The target, a thioredoxin fold domain-containing protein from Cyanobacteriota: MTNLLHGADALAQLQQESTKPILVKFVAPHCPSCETLAPVLEKLQLDRPDDFHLVSIDMTEDVEIAIKFKVRSAPTVVLLKGEEVKDKVAGLKPKKFYDDLINQAV

The starting design, a 90-residue minibinder: SEFGENKLETFDEPEPSELYILLAYARYLARLARDERLVERARRIIAEVEELLKGPSEKDRARIRALARELLEVGDRVEAEIRAEEAANN

Predicted structure:
């Protein structure tokens, strides 16, 4: 759990300090699908700790950044390289889907 | 034929998170919008979502989708207001 970063400020800091891909997980309260996705992405980070950053954003708390990325539902995962949006994926996907997504950005 | 094209679509219950997302977005846009007509549209959406949070049902799915679509349109127009103002100030 110590490697999961939260919020728009954490994202902005990573974008300034790192060239690694960033998976941004947009979540919301009362979201069973978000609870299902969390361990999937956490395991992916444990399996590939040097390949990407994982950031969680509650889209009801940091609404402005969710609107900036045109995120409309939870969960939604946005893949960033720097400030470039490489992909945006709504809904729950299996681990392999995200694994392949990171491979395209490294 | 009955194969390949005879796919039964299932309707999911809206997750409670969907209504909380709509509420947060509508409240944000109501604060941000400059055009009073856009503020009024956002406030109407807030009121409708608050009513739905009292007891959502499957019959409400079409209504929730319509609110989400309207909110998207309001958001696009608020963004256009902001971009126009930023361009005018540069």
């Amino acid at each position: 759990m110590t490697n999961l970063l939260h919020g728009a400020d954490a994202l902005a800091q990573l974008q300034q300090e790192s060239t690694k891909p960033i998976l941004v997980k947009f979540v919301a309260p009362h979201c069973p699908s978000c609870e299902t996705l969390a361990p999937v992405l956490e395991k992916l980070q444990l399996d590939r700790p040097d390949d990407f950053h994982l950031v969680s954003i509650d889209m009801t708390e940091d609404v402005e950044i969710a609107i900036k990325f045109k995120v409309r539902s939870a969960p939604t995962v946005v893949l960033l390289k720097g400030e470039e949006v490489k992909d945006k994926v709504a809904g729950l996907k299996p681990k392999k889907f995200y694994d392949d997504l990171i491979n395209q950005a490294v | 034929s009955e194969f390949g094209e005879n796919k039964l679509e299932t309707f999911d219950e809206p997750e409670p998170s969907e209504l909380y997302i709509l509420l947060a977005y509508a409240r944000y846009l109501a604060r941000l919008a400059r055009d009073e007509r856009l503020v009024e549209r956002a406030r109407r959406i807030i009121a409708e979502v608050e009513e739905l949070l009292k007891g959502p049902s499957e019959k409400d799915r079409a209504r929730i989708r319509a609110l989400a679509r309207e909110l998207l349109e309001v958001g696009d127009r608020v963004e256009a207001e902001i971009r126009a103002e930023e361009a005018a100030n540069n």

The binder lays its first helix across the target. At one end, binder Glu15, Pro16, Ser17 and Tyr20 meet the target's His30 to Ser33, where a loop runs into a helix. Further along, binder Ile21, Ala24, Tyr25 and Tyr28 cover a largely nonpolar patch that includes the target's Met59, Val63 and Ile67. From the binder's third helix, Leu72 and Glu79 reach the target's Arg72 and Lys70.

Every structure here is computed, and each mutation's effect is inferred from a predicted interface score rather than measured. Each mutant is compared with the parent, the best design up to that point.

## Glu15Tyr and Ala24Glu

With Glu15Tyr and Ala24Glu, the modelled interface deteriorates sharply, and the binder has no reliable placement. In the parent, Glu15, in the loop before the first helix, hydrogen-bonds to the target's Ser33, while Ala24 rests against the target's Thr60. Losing that bond or crowding a charge against Thr60 could each be responsible.

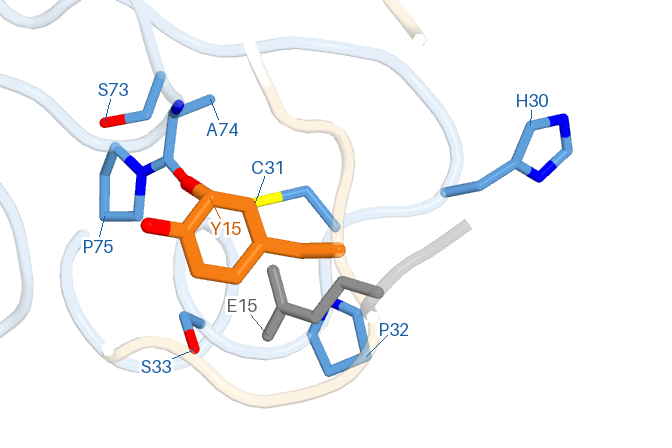
Glu15Tyr beside the target's His30 to Ser33, with the old side chain gray, the new one orange and target residues blue. These views use one predicted model apiece and draw its polar contacts as dashes; some don't hold up in repeat predictions, and the text doesn't count them.

## Glu15Leu, Pro16Ala and Ser17Asp

Combining Glu15Leu, Pro16Ala and Ser17Asp gives a mutant far inferior by the score, with an uncertain pose. The parent's Pro16 leans on the target's His30, and its Ser17 makes a backbone hydrogen bond with His30 while touching Cys31. Leucine cannot replace Glu15's side-chain bond, but with three neighbours altered, the blame is hard to assign.

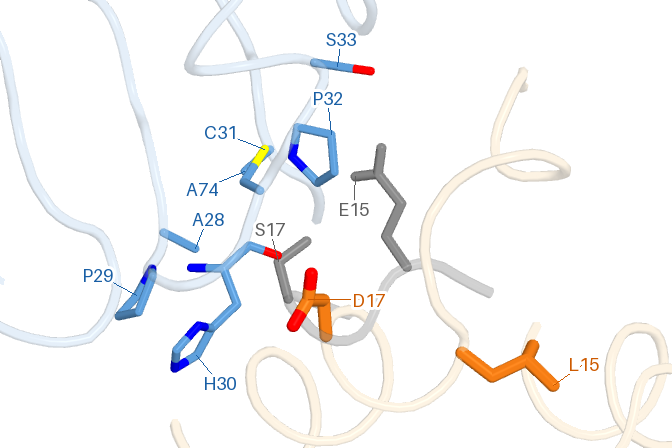
Ser17Asp and Glu15Leu near the target's His30, Cys31 and Ser33.

## Leu23Arg and Glu40Arg

Leu23Arg, in the first helix, and Glu40Arg, in the second, make the modelled interface improve. Neither position holds a steady contact with the target before or after, and binder Glu79 even loses its salt bridge to the target's Lys70, so the contacts do not explain the gain. Both arginines are carried forward.

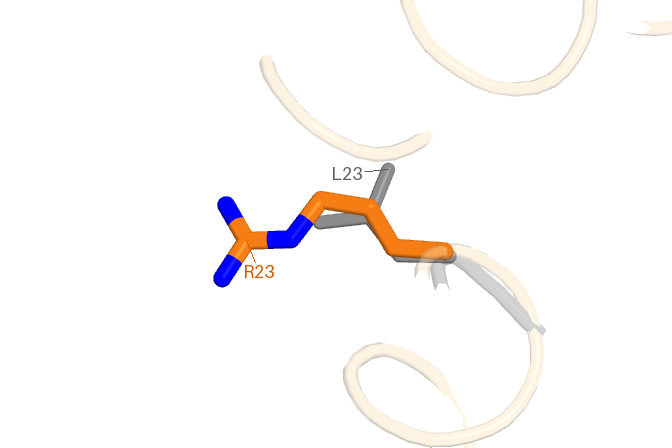
Leu23Arg, with no target residue close enough to draw.

## Glu5Arg, Glu15Ser and Tyr28Leu

The mutant carrying Glu5Arg, Glu15Ser and Tyr28Leu is much inferior by the score and finds no convincing pose. Glu5 has no steady contact in the parent, but Glu15 lies against the target's Pro32, and Tyr28 spans the target's Val63, Glu64 and Ile67. Both of those side chains are shortened, perhaps leaving them short of their partners.

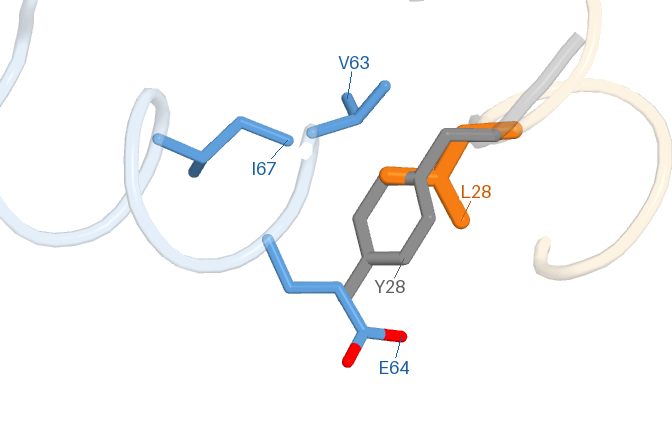
Tyr28Leu opposite the target's Val63, Glu64 and Ile67.

## Glu18Gln and Leu53Ile

Glu18Gln and Leu53Ile leave the score essentially unchanged. The pose shifts, and Gln18 in the first helix hydrogen-bonds to the backbone of the target's Arg72, where Glu18 had no steady partner. Position 53, in the second helix, stays out of the interface. The new bond brings no net benefit, and the parent stands.

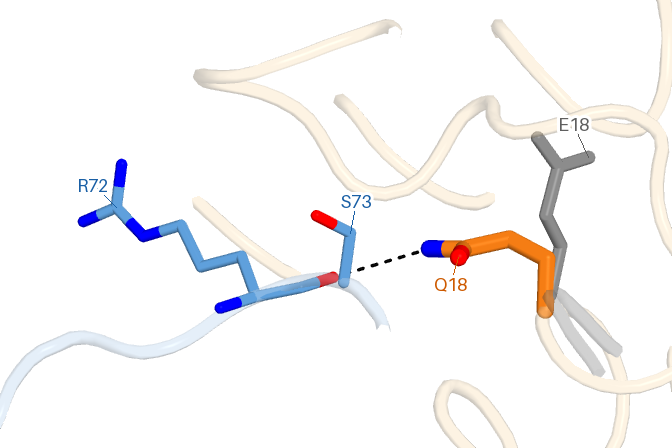
Glu18Gln near the target's Arg72 and Ser73.

## Leu29Tyr, Ala62Pro and Glu85Ala

With Leu29Tyr, Ala62Pro and Glu85Ala, the design is superior by the score. Leu29 made no lasting contact, whereas the longer Tyr29 reaches from the first helix to the target's Ile67. Positions 62 and 85, in the third helix, remain clear of the target. Extra cover for a hydrophobic side chain is a plausible explanation, though it is not tested alone. All three mutations join the parent.

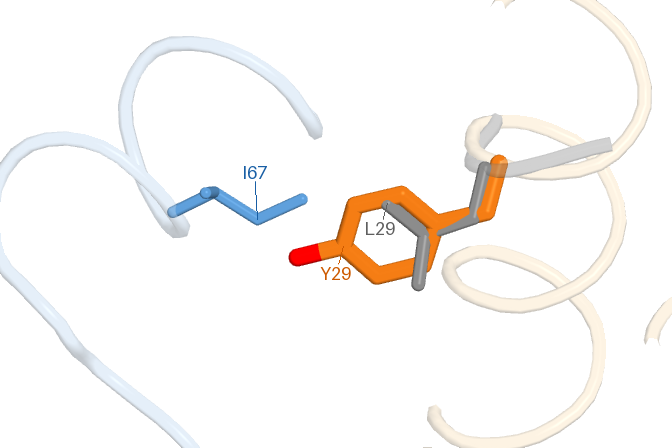
Leu29Tyr beside the target's Ile67.

## Tyr20Asp, Ala24Glu and Tyr28Phe

Tyr20Asp, Ala24Glu and Tyr28Phe cause the modelled interface to deteriorate badly, leaving no dependable pose. The parent's three residues line one helical face, meeting the target's His30, Thr60 and Val63/Glu64/Ile67 respectively. Phenylalanine keeps the ring at 28, so the two new acids, one replacing a ring and one filling a small residue's place, are the likelier suspects.

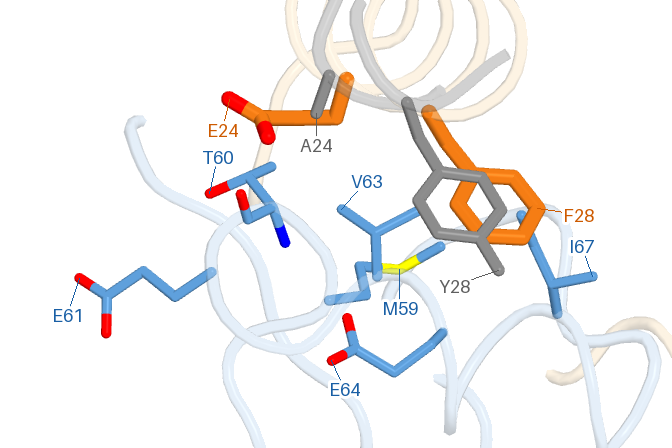
Tyr28Phe and Ala24Glu, laid onto the parent's pose, near the target's Thr60, Val63, Glu64 and Ile67.

## Asn6Arg and Tyr28Arg

Pairing Asn6Arg with Tyr28Arg is inferior by the score. Arg28 keeps the tyrosine's contacts with the target's Val63, Glu64 and Ile67 and adds a salt bridge to Glu64. The pose moves, and binder Tyr25 picks up the target's Ala66. Position 6, in the N-terminal loop, has no steady contact either way. These contacts look favorable and do not account for the decline.

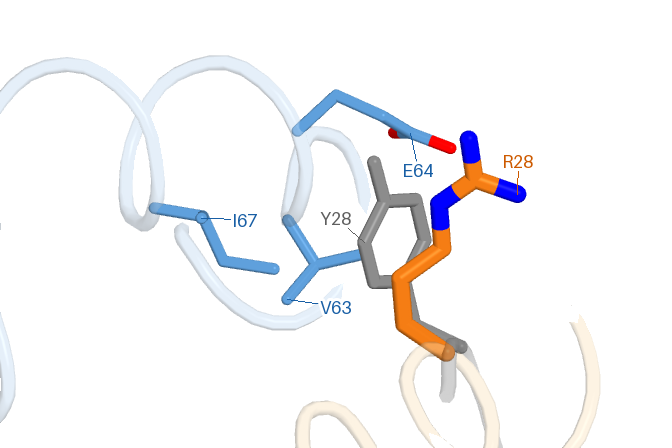
Tyr28Arg against the target's Val63, Glu64 and Ile67.

## Glu5Asp and Leu53Ile

After Glu5Asp and Leu53Ile, the modelled interface holds level. Both mutations preserve the side chain's character, acidic at 5 and hydrophobic at 53, and neither position engages the target steadily before or after. The parent is retained.

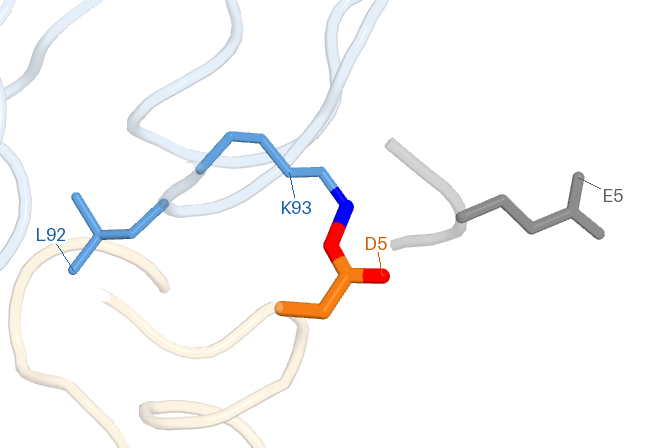
Glu5Asp near the target's Leu92 and Lys93, with the parent laid onto the new pose.

## Glu15Lys and Tyr29Lys

Glu15Lys and Tyr29Lys make the modelled interface deteriorate. The parent's Glu15 touches the target's Pro32 and hydrogen-bonds to Ser33, including its backbone. Lys15 keeps none of this, as might be expected when a hydrogen-bond acceptor becomes a donor. Lys29 only grazes the target's Ile67, and the pose shifts. Either loss could matter.

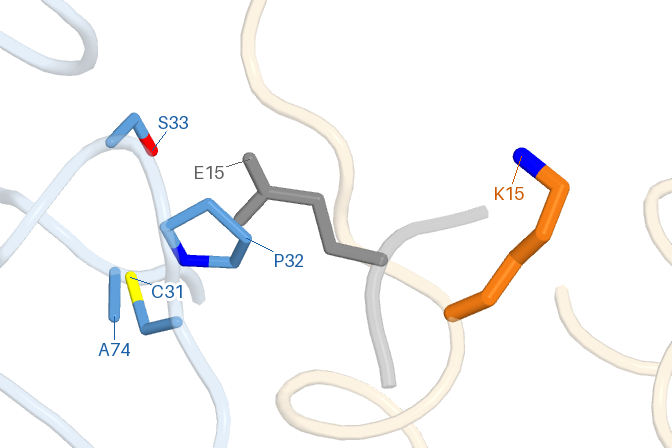
Glu15Lys beside the target's Pro32 and Ser33.

## Phe3Asp, Ser17Asp and Tyr20Asp

The combination of Phe3Asp, Ser17Asp and Tyr20Asp is far inferior by the score. Asp17 preserves the serine's contacts with the target's His30 and Cys31, and Asp20 trades ring packing on His30 for a hydrogen bond. Position 3 has no steady contact, but binder Glu15 loses its bond to the backbone of the target's Ser33. The missing ring may matter, as may repulsion among acids clustered near Glu15.

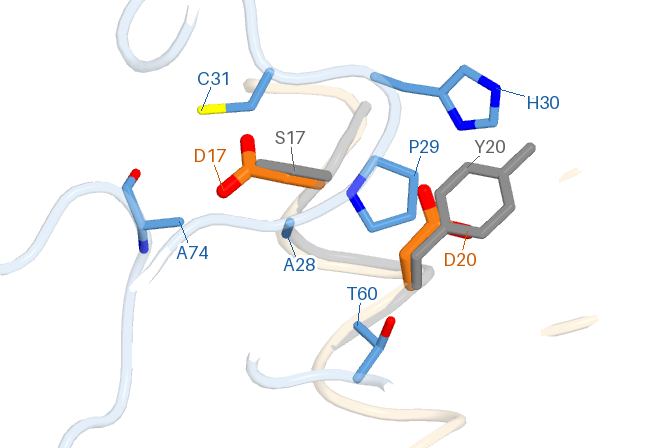
Ser17Asp and Tyr20Asp around the target's His30 and Cys31.

## Glu18Gln and Leu53Ile again

On the present parent, Glu18Gln and Leu53Ile score about even and are not kept. This time neither position contacts the target steadily, suggesting that Gln18's earlier bond to the target's Arg72 was incidental to that pose.

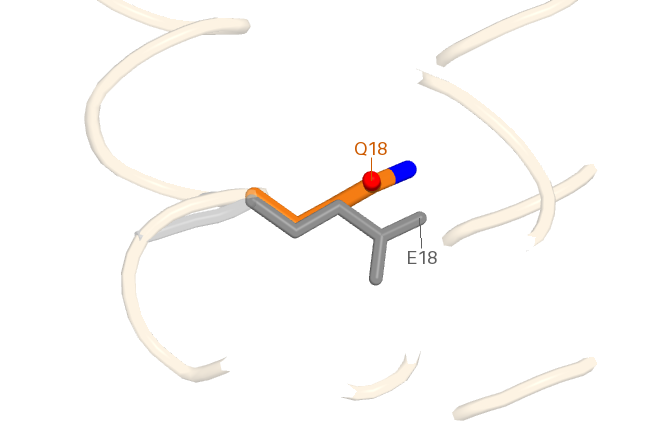
Glu18Gln, with no target residue within drawing range.

## Tyr28Arg, Tyr29Leu and Glu79Ile

With Tyr28Arg, Tyr29Leu and Glu79Ile, the modelled interface deteriorates steeply and the binder's placement becomes unreliable. All three parent residues border the target's Ile67: the tyrosines press against it, and Glu79 brushes it. Removing both rings together may leave too little cover for this hydrophobic spot.

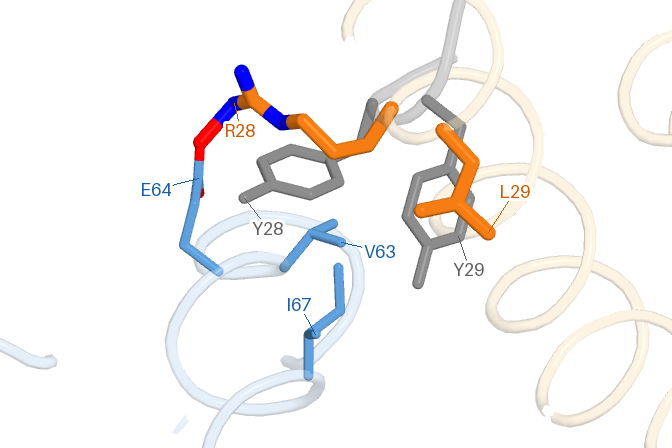
Tyr28Arg and Tyr29Leu by the target's Val63, Glu64 and Ile67.

## Phe11Glu, Leu22Met and Asn90Gln

Phe11Glu, Leu22Met and Asn90Gln make no appreciable difference to the score. These positions, in the N-terminal loop, first helix and C-terminus, have no steady target contacts in either design. Binder Glu15 loses its bond to the backbone of the target's Ser33, so that particular bond appears dispensable. The parent stays.

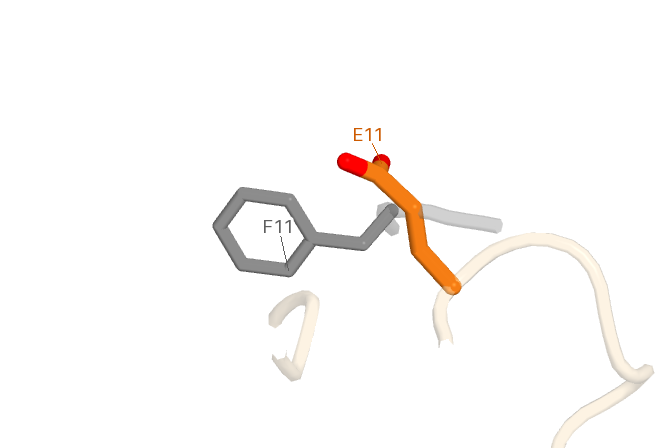
Phe11Glu, with the parent laid onto the new pose and no target residue near enough to show.

## Tyr20Phe and Ala24Arg

The mutant with Tyr20Phe and Ala24Arg is inferior by the score. Phe20 still rests on the target's His30. Arg24 keeps the alanine's contact with the target's Thr60, adds a hydrogen bond to its backbone and reaches Val63. The added contacts do not explain the drop; confining a large charged side chain may be costly, or Tyr20's hydroxyl may be missed.

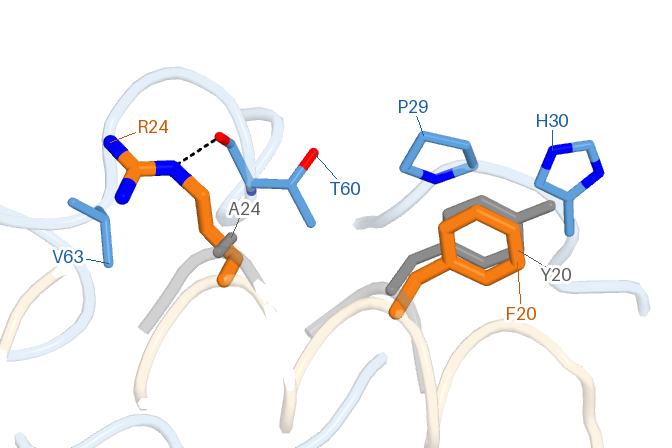
Ala24Arg and Tyr20Phe near the target's His30, Thr60 and Val63.

## Tyr20Glu, Tyr28Met and Glu79Tyr

Tyr20Glu, Tyr28Met and Glu79Tyr yield a design greatly inferior by the score, without a trustworthy pose. The mutations remove the rings that lay on the target's His30 and its Val63/Glu64/Ile67 patch, and add bulk where Glu79 only skimmed Ile67. Every mutant with an acid at binder position 20 has fared very poorly, though always with other changes present.

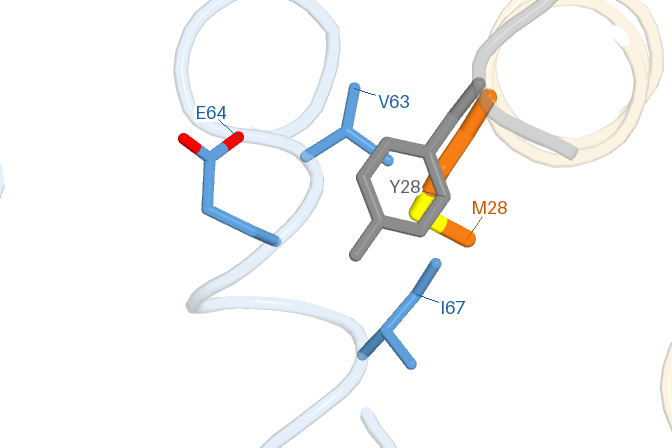
Tyr28Met, laid onto the parent's pose, opposite the target's Val63, Glu64 and Ile67.

## Ser17Gln, Ile21Phe and Tyr25Glu

Under Ser17Gln, Ile21Phe and Tyr25Glu, the modelled interface deteriorates severely, and no clear pose emerges. The parent's Ser17 sits against the target's His30 and Cys31, and Ile21 fits among Ala28, Met59 and Ser73. Binder Tyr25 covers the target's Met59, Val63 and Ile67 and hydrogen-bonds to the Val71 backbone. The larger residues at 17 and 21 may not fit, while Glu25 would put a charge on a greasy surface.

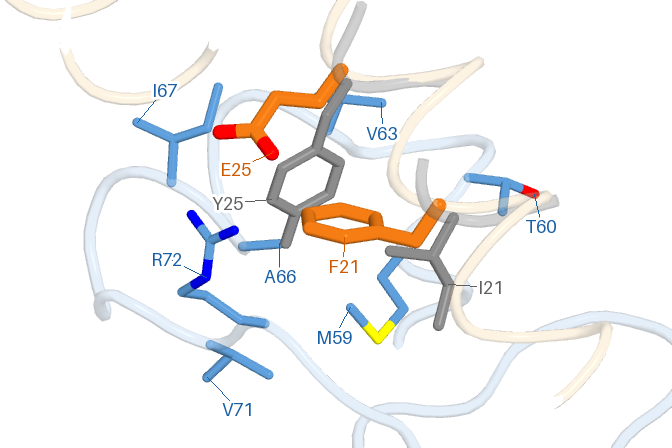
Ile21Phe and Tyr25Glu near the target's Met59, Val63, Ile67 and Val71.

## Phe11Glu, Tyr25Phe and Tyr28Arg

Phe11Glu, Tyr25Phe and Tyr28Arg together are superior by the score, and all are kept. Phe25 gives up the hydrogen bond to the target's Val71 but retains Met59, Val63 and Ile67 and adds Ala66 and Arg72. Arg28 lets go of the target's Ile67, stays on Val63 and Glu64, and forms a salt bridge with Glu64. Position 11 still has no steady contact, yet the N-terminal loop now engages: binder Ser1 hydrogen-bonds to the target's Lys70 and Arg72, and Asn6 touches Ala90.

Arg28 appeared in two losing mutants and Glu11 in a neutral one, so the gain may come from Phe25 or from the combination. No mutant separates these possibilities.

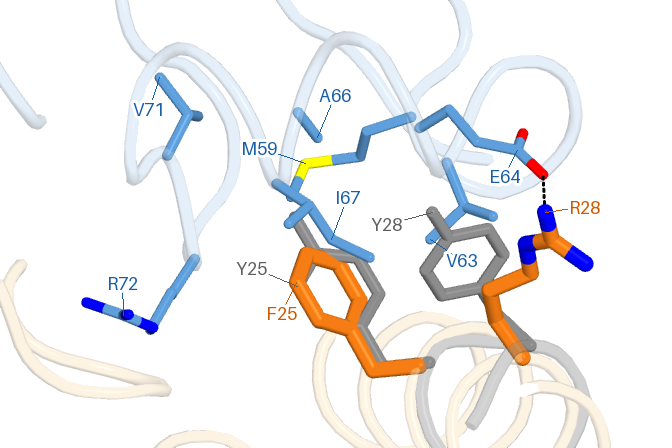
Tyr25Phe and Tyr28Arg against the target's Met59, Val63, Glu64, Ala66, Ile67 and Arg72.

## The resulting design

This last mutant is the best overall: SEFGENKLETEDEPEPSELYILRAFARRYARLARDERLVRRARRIIAEVEELLKGPSEKDRPRIRALARELLEVGDRVEAEIRAAEAANN

It carries Phe11Glu, Leu23Arg, Tyr25Phe, Tyr28Arg, Leu29Tyr, Glu40Arg, Ala62Pro and Glu85Ala. It is far superior to the starting design by the score, and its interface is predicted with confidence.

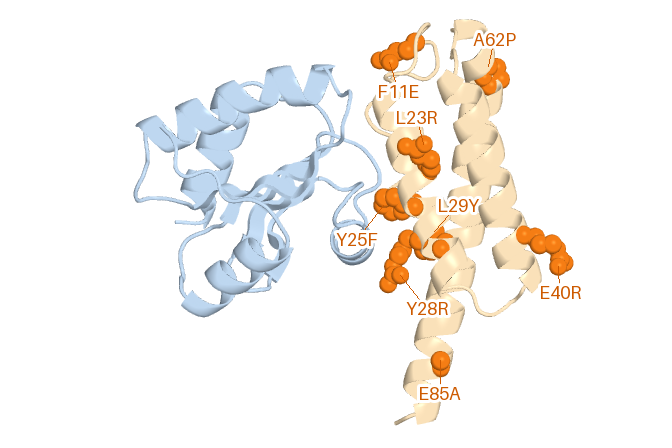
The final complex, with the target pale blue, the binder pale orange and side chains that differ from the start as orange spheres.

## What this target wants

The predictions favor a helix with a hydrophobic centre: binder Ile21 and Phe25 on the surface around the target's Met59, Tyr29 over Ile67, and a small Ala24 against Thr60. At the edge, arginine at binder position 28 can pair with the target's Glu64, although it features in a gain only alongside Phe25 and Glu11.

At the helix's beginning, they favor keeping Glu15 to accept hydrogen bonds from the target's Ser33, with Pro16, a small Ser17 and an aromatic Tyr20 around the target's His30. In the final model, the binder's N-terminal loop adds contacts with the target's Lys70, Arg72, Ala74, Ala90 and Gly91, while binder Leu72 rests on the target's Arg72 and Glu79 again pairs with Lys70.

The changes to avoid, as far as combined mutations can show, are replacing Glu15, placing acids at binder positions 17, 20, 24 or 25, enlarging Ala24, and stripping the rings from both 28 and 29. An added hydrogen bond or salt bridge is no guarantee of tighter predicted binding, since several mutants gain one and score no better.